# Substitutions in a minibinder against toxin CdiA

The target is toxin CdiA from Kosakonia, possibly a single domain of it.

Target sequence: MRELNTQEIAAVSGASLASIGSFLGFQAGNLADFITSKIGLSTNFGSYTSQIGTGIGQLFSLNFTDAKANITNGYNGLVSAIITAVGSFFKE

Starting binder sequence: HNPEEEEKERKKMRIQLKNLKGFKLVLKLVKILAKAKGSDDDKELIKLIKKIEKFMNIVEKIMNKLD

This is the structural model for those sequences.
Amino acid sequence: MRELNTQEIAAVSGASLASIGSFLGFQAGNLADFITSKIGLSTNFGSYTSQIGTGIGQLFSLNFTDAKANITNGYNGLVSAIITAVGSFFKE
Amino acid sequence: HNPEEEEKERKKMRIQLKNLKGFKLVLKLVKILAKAKGSDDDKELIKLIKKIEKFMNIVEKIMNKLD
């Protein structure tokens, strides 16, 4: 049995849609981070797609205020990370 | 070079690709529900989701070529 930290225990015991969305988004963004690692970049797309996923889960939980904030902030972070990655690739 | 470790890595990538497809499905469901609801706030949400979908489609296409 794997021991979980307090934050993970709270998310799992709530069985929240936000946690499910966060997990799916994190997995999706990790693939993007894997792709950029192949060209020598260290990126954090997974953290932003996880935040988008959190917001989506909150939307299905009828938490529209937090959902809007998380989806918007996650998208803005994702765009910023893409711009940074493109800039890093061409500047060396 | 360890065949067992290579197989574990391939299985991890398959699971992550499956979860990416699940994430895309959830994004699509959000769009469908937002269109059915029809409020003005939902129009901006649909735009954001479409942009996120485009990004995820590119990731998926690249991963399929790596496989």
């Amino acid at each position: 049995m794997r021991e979980l930290n307090t934050q993970e225990i709270a998310a799992v015991s709530g069985a929240s849609l936000a946690s499910i969305g966060s997990f799916l988004g994190f997995q999706a963004g990790n693939l993007a981070d894997f792709i950029t690692s192949k060209i020598g970049l260290s990126t954090n797309f997974g953290s932003y797609t996880s935040q988008i996923g959190t917001g989506i889960g909150q939307l299905f939980s009828l938490n529209f205020t937090d959902a809007k904030a998380n989806i918007t902030n996650g998208y803005n972070g994702l765009v910023s990370a893409i711009i940074t990655a493109v800039g890093s690739f061409f500047k060396e | 070079h360890n065949p067992e470790e290579e197989e574990k890595e391939r299985k991890k990538m398959r699971i992550q690709l499956k979860n990416l497809k699940g994430f895309k499905l959830v994004l699509k469901l959000v769009k469908i529900l937002a269109k059915a609801k029809g409020s003005d706030d939902d129009k901006e949400l649909i735009k954001l989701i479409k942009k996120i979908e485009k990004f995820m489609n590119i990731v998926e296409k690249i991963m399929n070529k790596l496989d």

All structures and binding changes here are computed predictions, not measurements.

## p.Phe23Tyr + p.Met63Leu

Problem: In the binder's first helix, Phe23 lies against target Leu24, Gly25, Ala28 and Ile56. In its second, Met63 meets target Leu31, Phe34 and Ile35. What happens when they become tyrosine and leucine?

Solution: Predicted binding is weaker, and the variant cannot be placed reliably on the target. Burying a hydroxyl in a nonpolar patch may be costly, but either substitution could be responsible. The starting design remains the parent sequence.

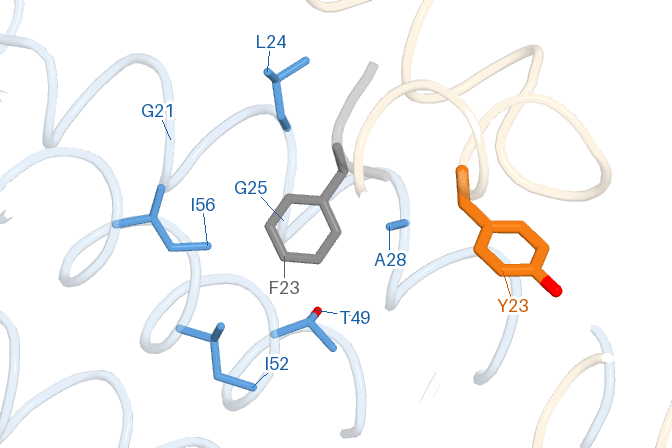
The p.Phe23Tyr substitution overlaid on the parent's pose, with the old side chain gray, the new one orange, and target residues including Leu24, Ala28 and Ile56 blue. Dashes in these pictures mark polar contacts in a single prediction; the text follows the consensus of the predictions, so the two can differ.

## p.Ile52Leu

Problem: Binder Ile52, in the second helix, touches the target's own Ile52. How does its isomer leucine compare?

Solution: The variant is predicted to bind more weakly and is dropped. Leucine still meets target Ile52, but binder Leu27 loses target Ile56. Moving the side chain's branch point probably disturbs the surrounding fit.

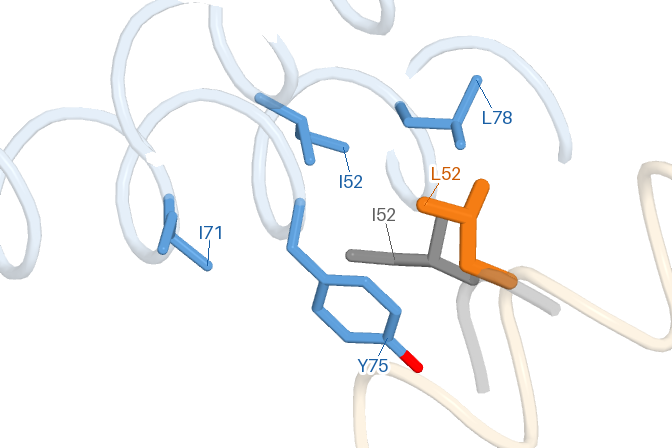
Binder p.Ile52Leu among target Ile52, Ile71, Tyr75 and Leu78.

## p.Leu33Ile

Problem: Leu33, in the binder's first helix, only grazes target Phe60. What does isoleucine do here?

Solution: Predicted binding is essentially unchanged, so the parent sequence stays. Ile33 rests against Phe60 and binder Ile52 gains target Tyr75, but these contacts apparently add little.

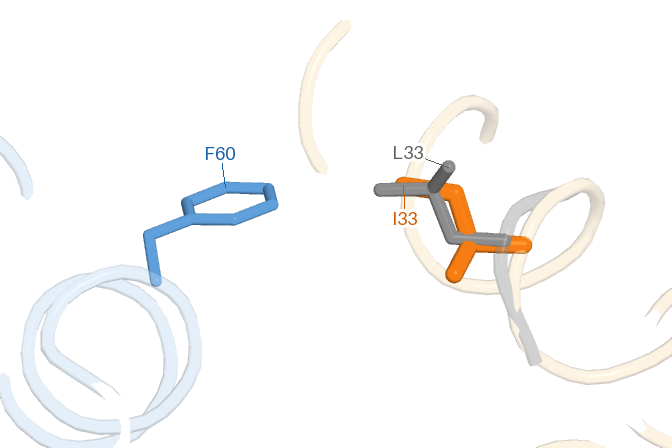
Binder p.Leu33Ile beside target Phe60.

## p.Met63Ala

Problem: Binder Met63 spans target Leu31, Phe34 and Ile35. What follows from trimming it to alanine?

Solution: Predicted binding is much stronger, and this variant becomes the parent sequence. Ala63 touches only Leu31, which binder Leu20 no longer reaches. However, binder Glu9 gains a salt bridge to target Lys38, and binder Gln16 a hydrogen bond to target Asn30. Methionine may have crowded this end of the interface, whereas small, helix-friendly alanine lets it settle.

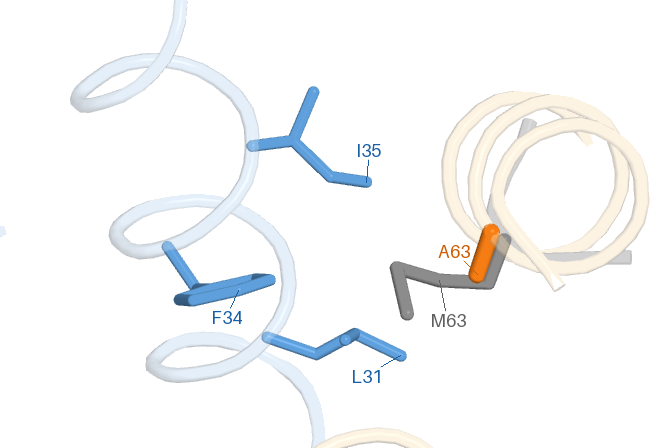
Binder p.Met63Ala facing target Leu31, Phe34 and Ile35.

## p.Leu33Ile with Ala63 present

Problem: Binder Leu33 still just brushes target Phe60. How does isoleucine fare in the new parent sequence?

Solution: The variant is expected to bind about equally well and is not kept. Ile33 also barely reaches Phe60, suggesting a peripheral position.

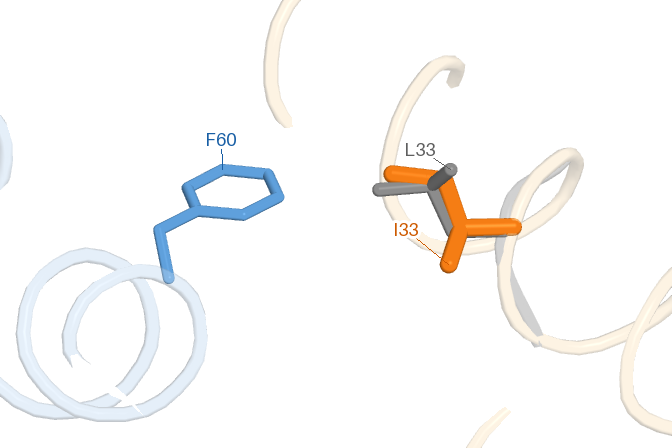
Binder p.Leu33Ile near target Phe60.

## p.Leu27Lys

Problem: Binder Leu27, in the first helix, sits against target Ile56. What is the effect of lysine?

Solution: The variant is expected to be a far weaker binder and is set aside. No dependable bound arrangement emerges. The likely cost is placing a charged amine against a hydrophobic surface that cannot replace its surrounding water.

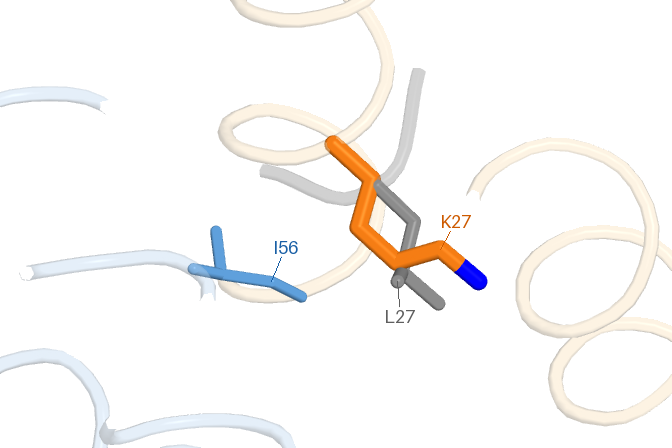
Binder p.Leu27Lys with target Ile56.

## p.Ile52His

Problem: Binder Ile52 contacts target Ile52. How does a histidine ring serve in its place?

Solution: Predicted binding is much weaker, so isoleucine stays. His52 touches target Thr49 and Ile52, and new contacts form elsewhere with target Leu59, Phe60 and Thr72. Meanwhile binder Gln16 loses its bond to target Asn30, and binder Phe23 loses target Ala28. A flat, polar ring probably suits this nonpolar site poorly, whatever contacts it adds.

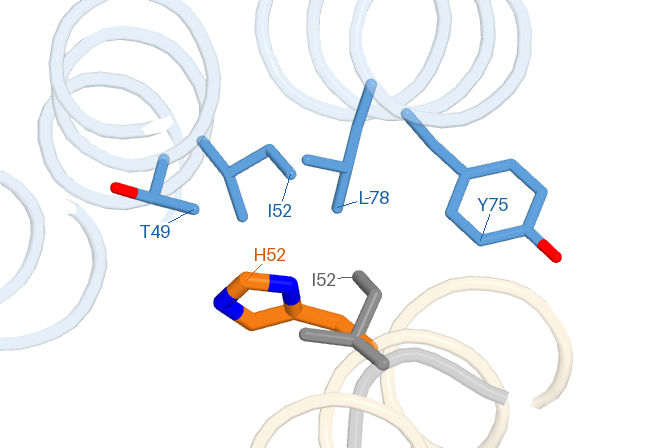
Binder p.Ile52His among target Thr49, Ile52, Tyr75 and Leu78.

## p.Phe23Ile

Problem: Binder Phe23 now covers target Leu24, Gly25, Ala28 and Gly53. What if it becomes isoleucine?

Solution: The variant is predicted to bind far more weakly and is discarded. Its position on the target is uncertain. Glycine and alanine leave shallow hollows on helices, which a phenyl ring plausibly fills better than a shorter, branched chain.

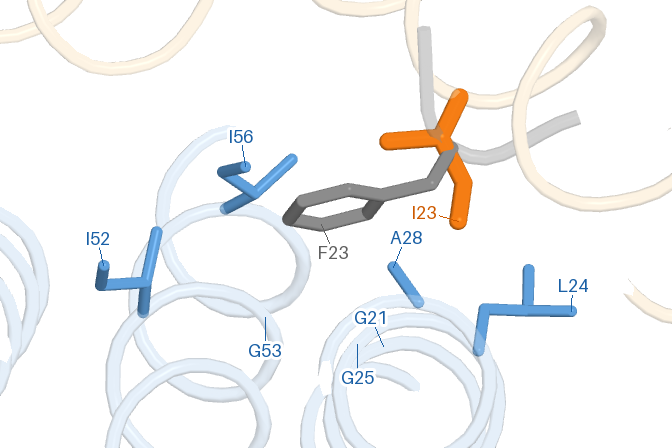
Binder p.Phe23Ile with target residues including Leu24, Gly25, Ala28 and Gly53.

## p.Lys12Ile

Problem: Binder Lys12, early in the first helix, makes glancing contact with target Asn30. What does isoleucine change?

Solution: Predicted binding holds about level, and the parent sequence stands. Ile12 has no persistent target contact, and binder Gln16 loses its hydrogen bond to Asn30. That bond seems to matter little by itself.

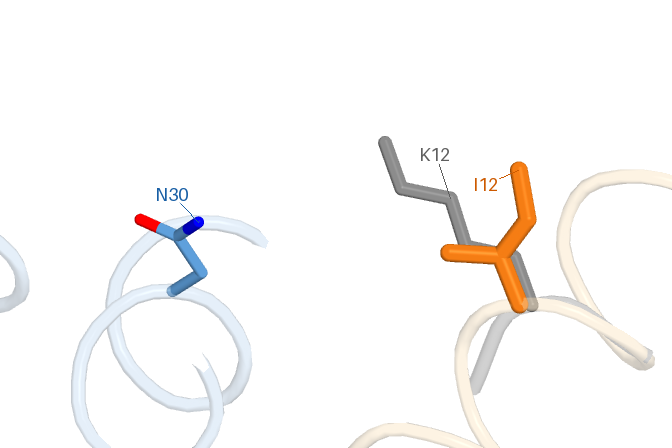
Binder p.Lys12Ile near target Asn30.

## p.Glu9Met

Problem: Binder Glu9, in the first helix, leans on target Phe34 and forms a salt bridge with target Lys38. How does uncharged methionine compare?

Solution: The variant is predicted to bind about as tightly and is not adopted. Met9 merely skims Lys38. Exposed salt bridges often contribute little because water competes for both charges, which may apply here.

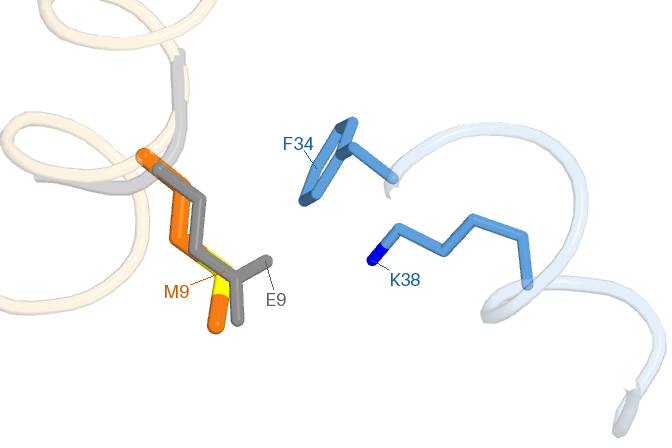
Binder p.Glu9Met beside target Phe34 and Lys38.

## p.Ile52Met

Problem: Binder Ile52 rests on target Ile52. What comes of using the longer, unbranched methionine?

Solution: A much weaker binder is expected, and the parent sequence is retained. Met52 reaches target Leu78 as well as Ile52, and binder Met56 gains target Ala28, so the contacts do not explain the loss. Taken with leucine and histidine, the result suggests that this site needs isoleucine's particular shape.

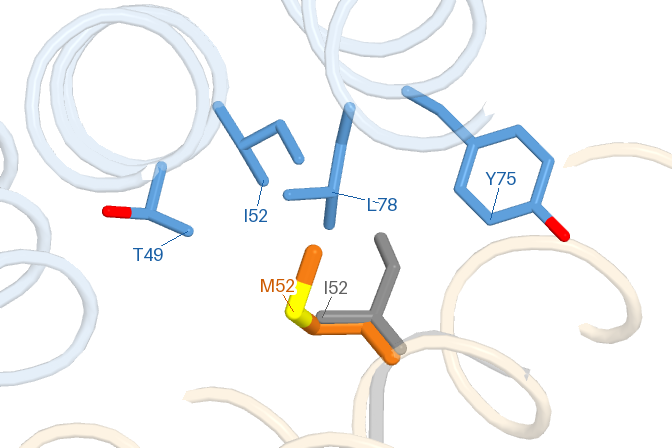
Binder p.Ile52Met among target Thr49, Ile52, Tyr75 and Leu78.

## p.Ala63Ile + p.Leu66Val

Problem: Near the end of the binder's second helix, Ala63 touches target Leu31 and Leu66 grazes target Ile35. How do isoleucine and valine perform there?

Solution: Predicted binding is far weaker, and neither is kept. Ile63 contacts Leu31 and Ile35, while Val66 has no lasting partner. Binder Leu20 and Met56 regain target Leu31 and Ala28, respectively, but the hydrogen bond to target Asn30 disappears. Renewed crowding at position 63 would fit the earlier alanine result, although Val66 may share the blame.

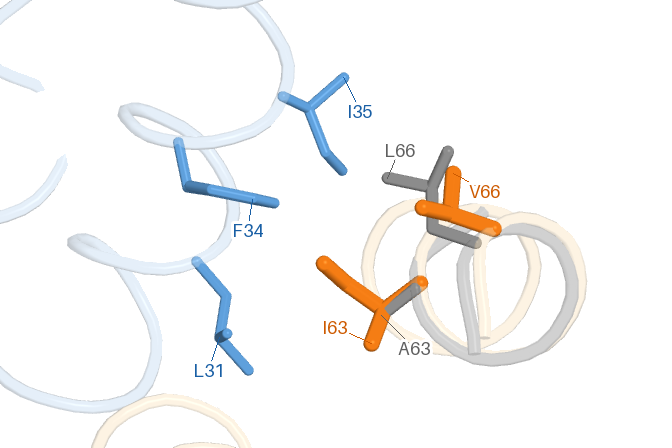
Binder p.Ala63Ile + p.Leu66Val facing target Leu31, Phe34 and Ile35.

## p.Leu27Val + p.Leu45Lys

Problem: Binder Leu27 meets target Ile56, and binder Leu45, in the second helix, meets target Ile71. What happens with valine and lysine, respectively?

Solution: This variant is predicted to bind much more weakly and is rejected. It has no reliably modelled placement. Valine may fall short of Ile56, and lysine may bring charge against Ile71, but their effects cannot be separated.

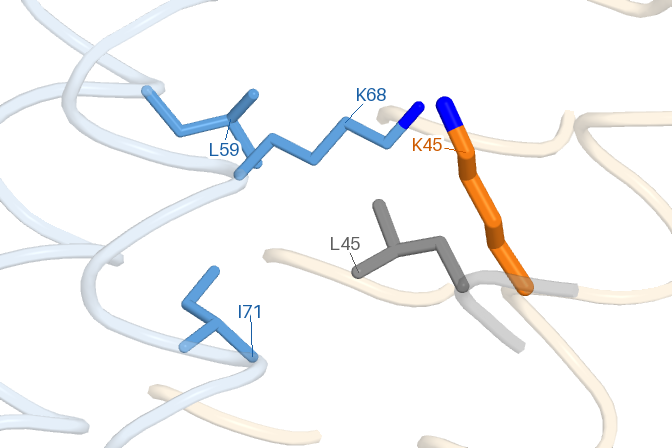
Binder p.Leu45Lys overlaid on the parent's pose, with target Leu59, Lys68 and Ile71.

## p.Gly22Leu

Problem: Binder Gly22, midway along the first helix, scarcely contacts target Leu24. What does a leucine side chain do?

Solution: The variant is predicted to bind more tightly and becomes the parent sequence. Leu22 nestles against Leu24. Binder Met56 gains target Ala28 and Thr49, while binder Phe23 loses Ala28. Leucine probably helps by covering hydrophobic surface, and may also steady the helix.

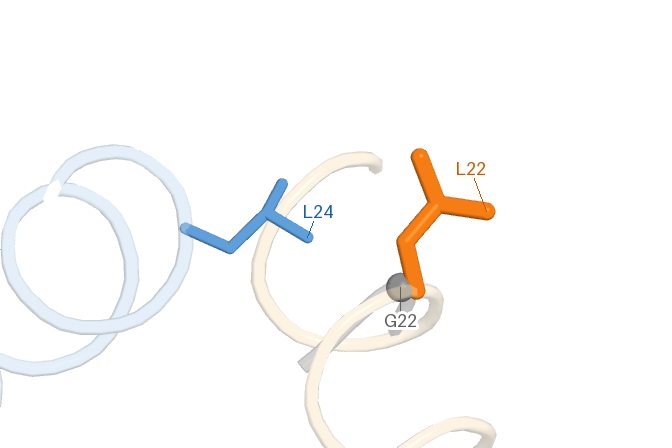
Binder p.Gly22Leu beside target Leu24.

## p.Val26Gly + p.Ala34Leu

Problem: In the binder's first helix, Val26 brushes target Ile56 and Phe60, while Ala34 has no consistent target contact. What results from shrinking the former to glycine and enlarging the latter to leucine?

Solution: Predicted binding is stronger, and both substitutions enter the parent sequence. Gly26 stays marginal, whereas Leu34 reaches target Leu59. Binder Phe23 gains target Ala28 and Ile52, and binder Leu33 gains target Phe64, though binder Met56 loses its recent contacts. Added hydrophobic packing by Leu34 is a plausible cause, but neither substitution is tested alone.

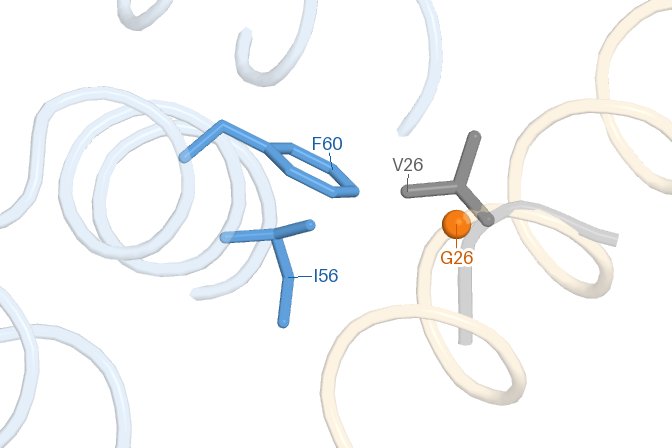
Binder p.Val26Gly near target Ile56 and Phe60.

## p.Gly26Trp + p.Leu48Lys

Problem: Binder Gly26 lies just within reach of target Ile56 and Phe60. Binder Leu48, in the second helix, contacts target Thr72 and Tyr75. How do tryptophan and lysine fare in their places?

Solution: Predicted binding hardly moves, so the parent sequence stays. Trp26 spreads over target Ile20, Gly21, Leu24, Ile56 and Phe60, while Lys48 keeps only Tyr75. Binder Leu33 and Leu45 lose target Phe64 and Lys68, respectively. Gains and losses may cancel.

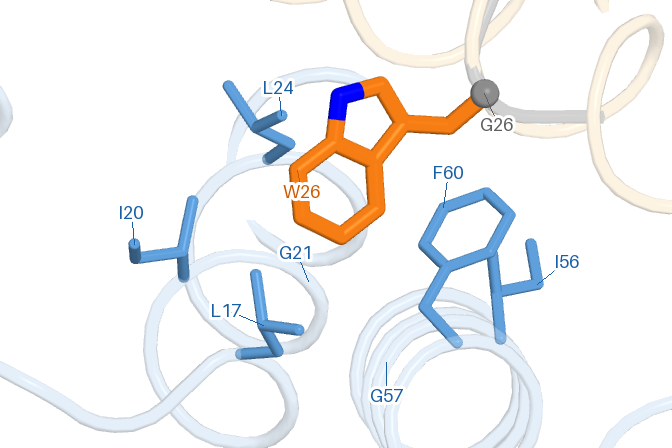
Binder p.Gly26Trp with target residues including Ile20, Gly21, Leu24, Ile56 and Phe60.

## p.Asp41Leu + p.Leu45Ala

Problem: Early in the binder's second helix, Asp41 skims target Lys68, and Leu45 lies against target Lys68 and Ile71. What follows from leucine at 41 and alanine at 45?

Solution: The variant is expected to be a much weaker binder and is dropped. Leu41 barely reaches Lys68, and Ala45 makes no stable target contact. Packing against target Gly53, Leu59 and Phe64 also diminishes. Removing the Leu45 side chain is the likelier cause, though this pair cannot prove it.

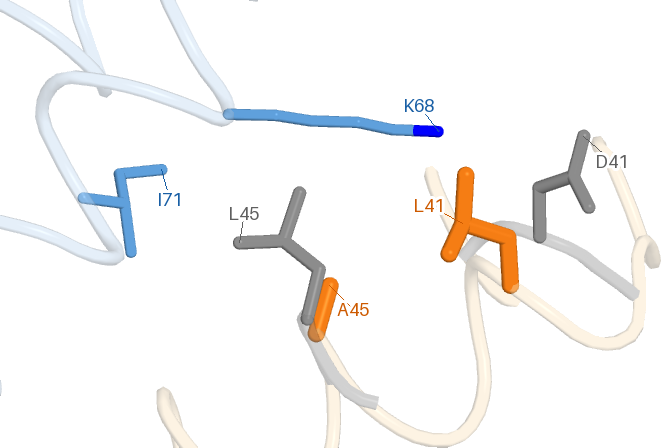
Binder p.Asp41Leu + p.Leu45Ala beside target Lys68 and Ile71.

## p.Leu33Ile + p.Leu48Glu

Problem: Binder Leu33 now touches target Phe64, and binder Leu48 touches target Thr72 and Tyr75. What do isoleucine and glutamate change?

Solution: Similar binding is predicted, and the pair is not carried forward. Ile33 shifts to target Leu59 and Phe60. Glu48 keeps leucine's partners and adds a hydrogen bond to Thr72, whose polar hydroxyl may help this site tolerate charge.

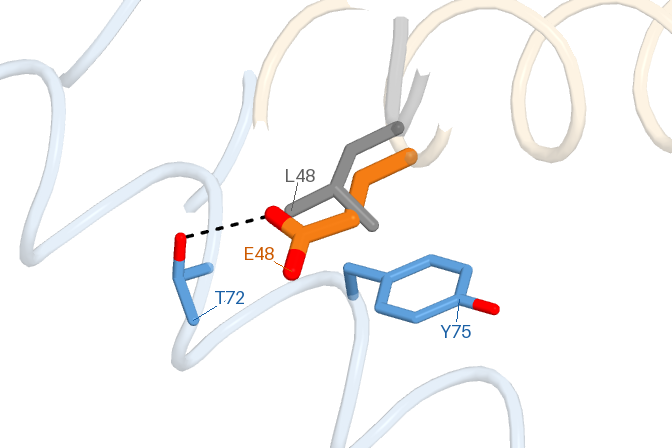
Binder p.Leu48Glu beside target Thr72 and Tyr75.

## p.Leu33Ile with Leu34 present

Problem: Binder Leu33 rests on target Phe64. What does isoleucine do alone in this parent sequence?

Solution: Predicted binding is again about the same, and leucine stays. Ile33 trades Phe64 for target Leu59 and Phe60, while binder Phe23 trades target Gly53 for Ile56. These hydrophobic arrangements appear roughly equivalent.

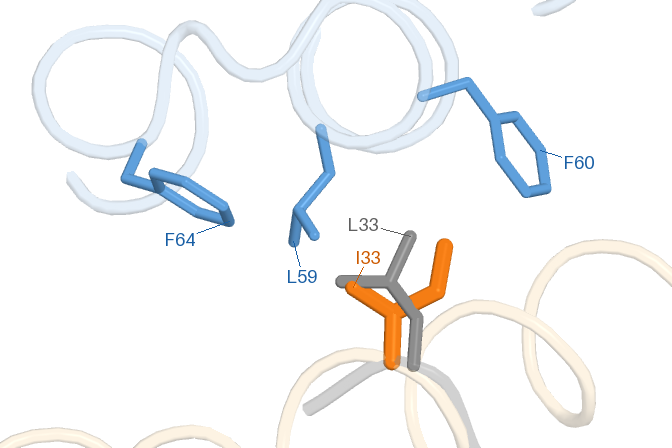
Binder p.Leu33Ile among target Leu59, Phe60 and Phe64.

## p.Gly22Leu + p.Val26Gly + p.Ala34Leu + p.Met63Ala

The best design carries these four substitutions. Its interface is confidently modelled, and it is predicted to bind much more tightly than the starting design.

Final binder sequence: HNPEEEEKERKKMRIQLKNLKLFKLGLKLVKILLKAKGSDDDKELIKLIKKIEKFMNIVEKIANKLD

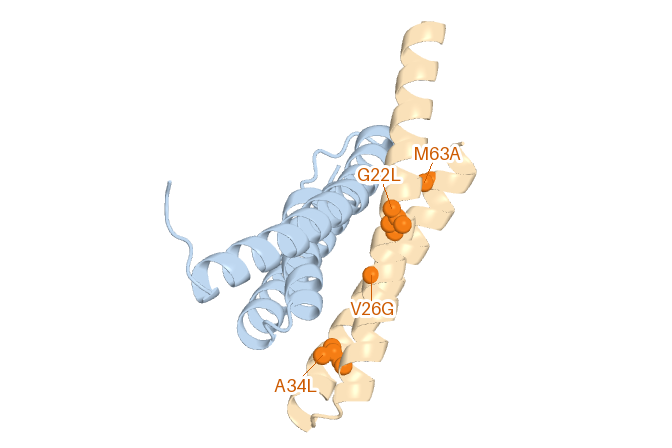
The whole final complex, with the target pale blue, the binder pale orange, and side chains that differ from the start as orange spheres.

The predictions favor a binder that fits the target's helices with hydrophobic side chains of well-matched shape. Binder Phe23 lays its ring over target Gly25, Ala28 and Gly53, Leu27 covers target Ile56, and Ile52 meets target Ile52 and Tyr75. Binder Leu45, against target Ile71, also appears important, although it is changed only in pairs. Binder Phe55 contacts target Ala32, Phe45, Leu78 and Ile82, but is never varied.

Around this core, the predictions favor alanine at binder position 63, leucine at 22, and leucine at 34 together with glycine at 26. Positions 9, 12 and 33 tolerate the substitutions tried, and 48 appears to accept charge. The changes to avoid are lysine at 27, isoleucine at 23, and leucine, histidine or methionine at 52, and probably also bulk at 63 or loss of leucine at 45. Extra contacts alone do not ensure stronger predicted binding.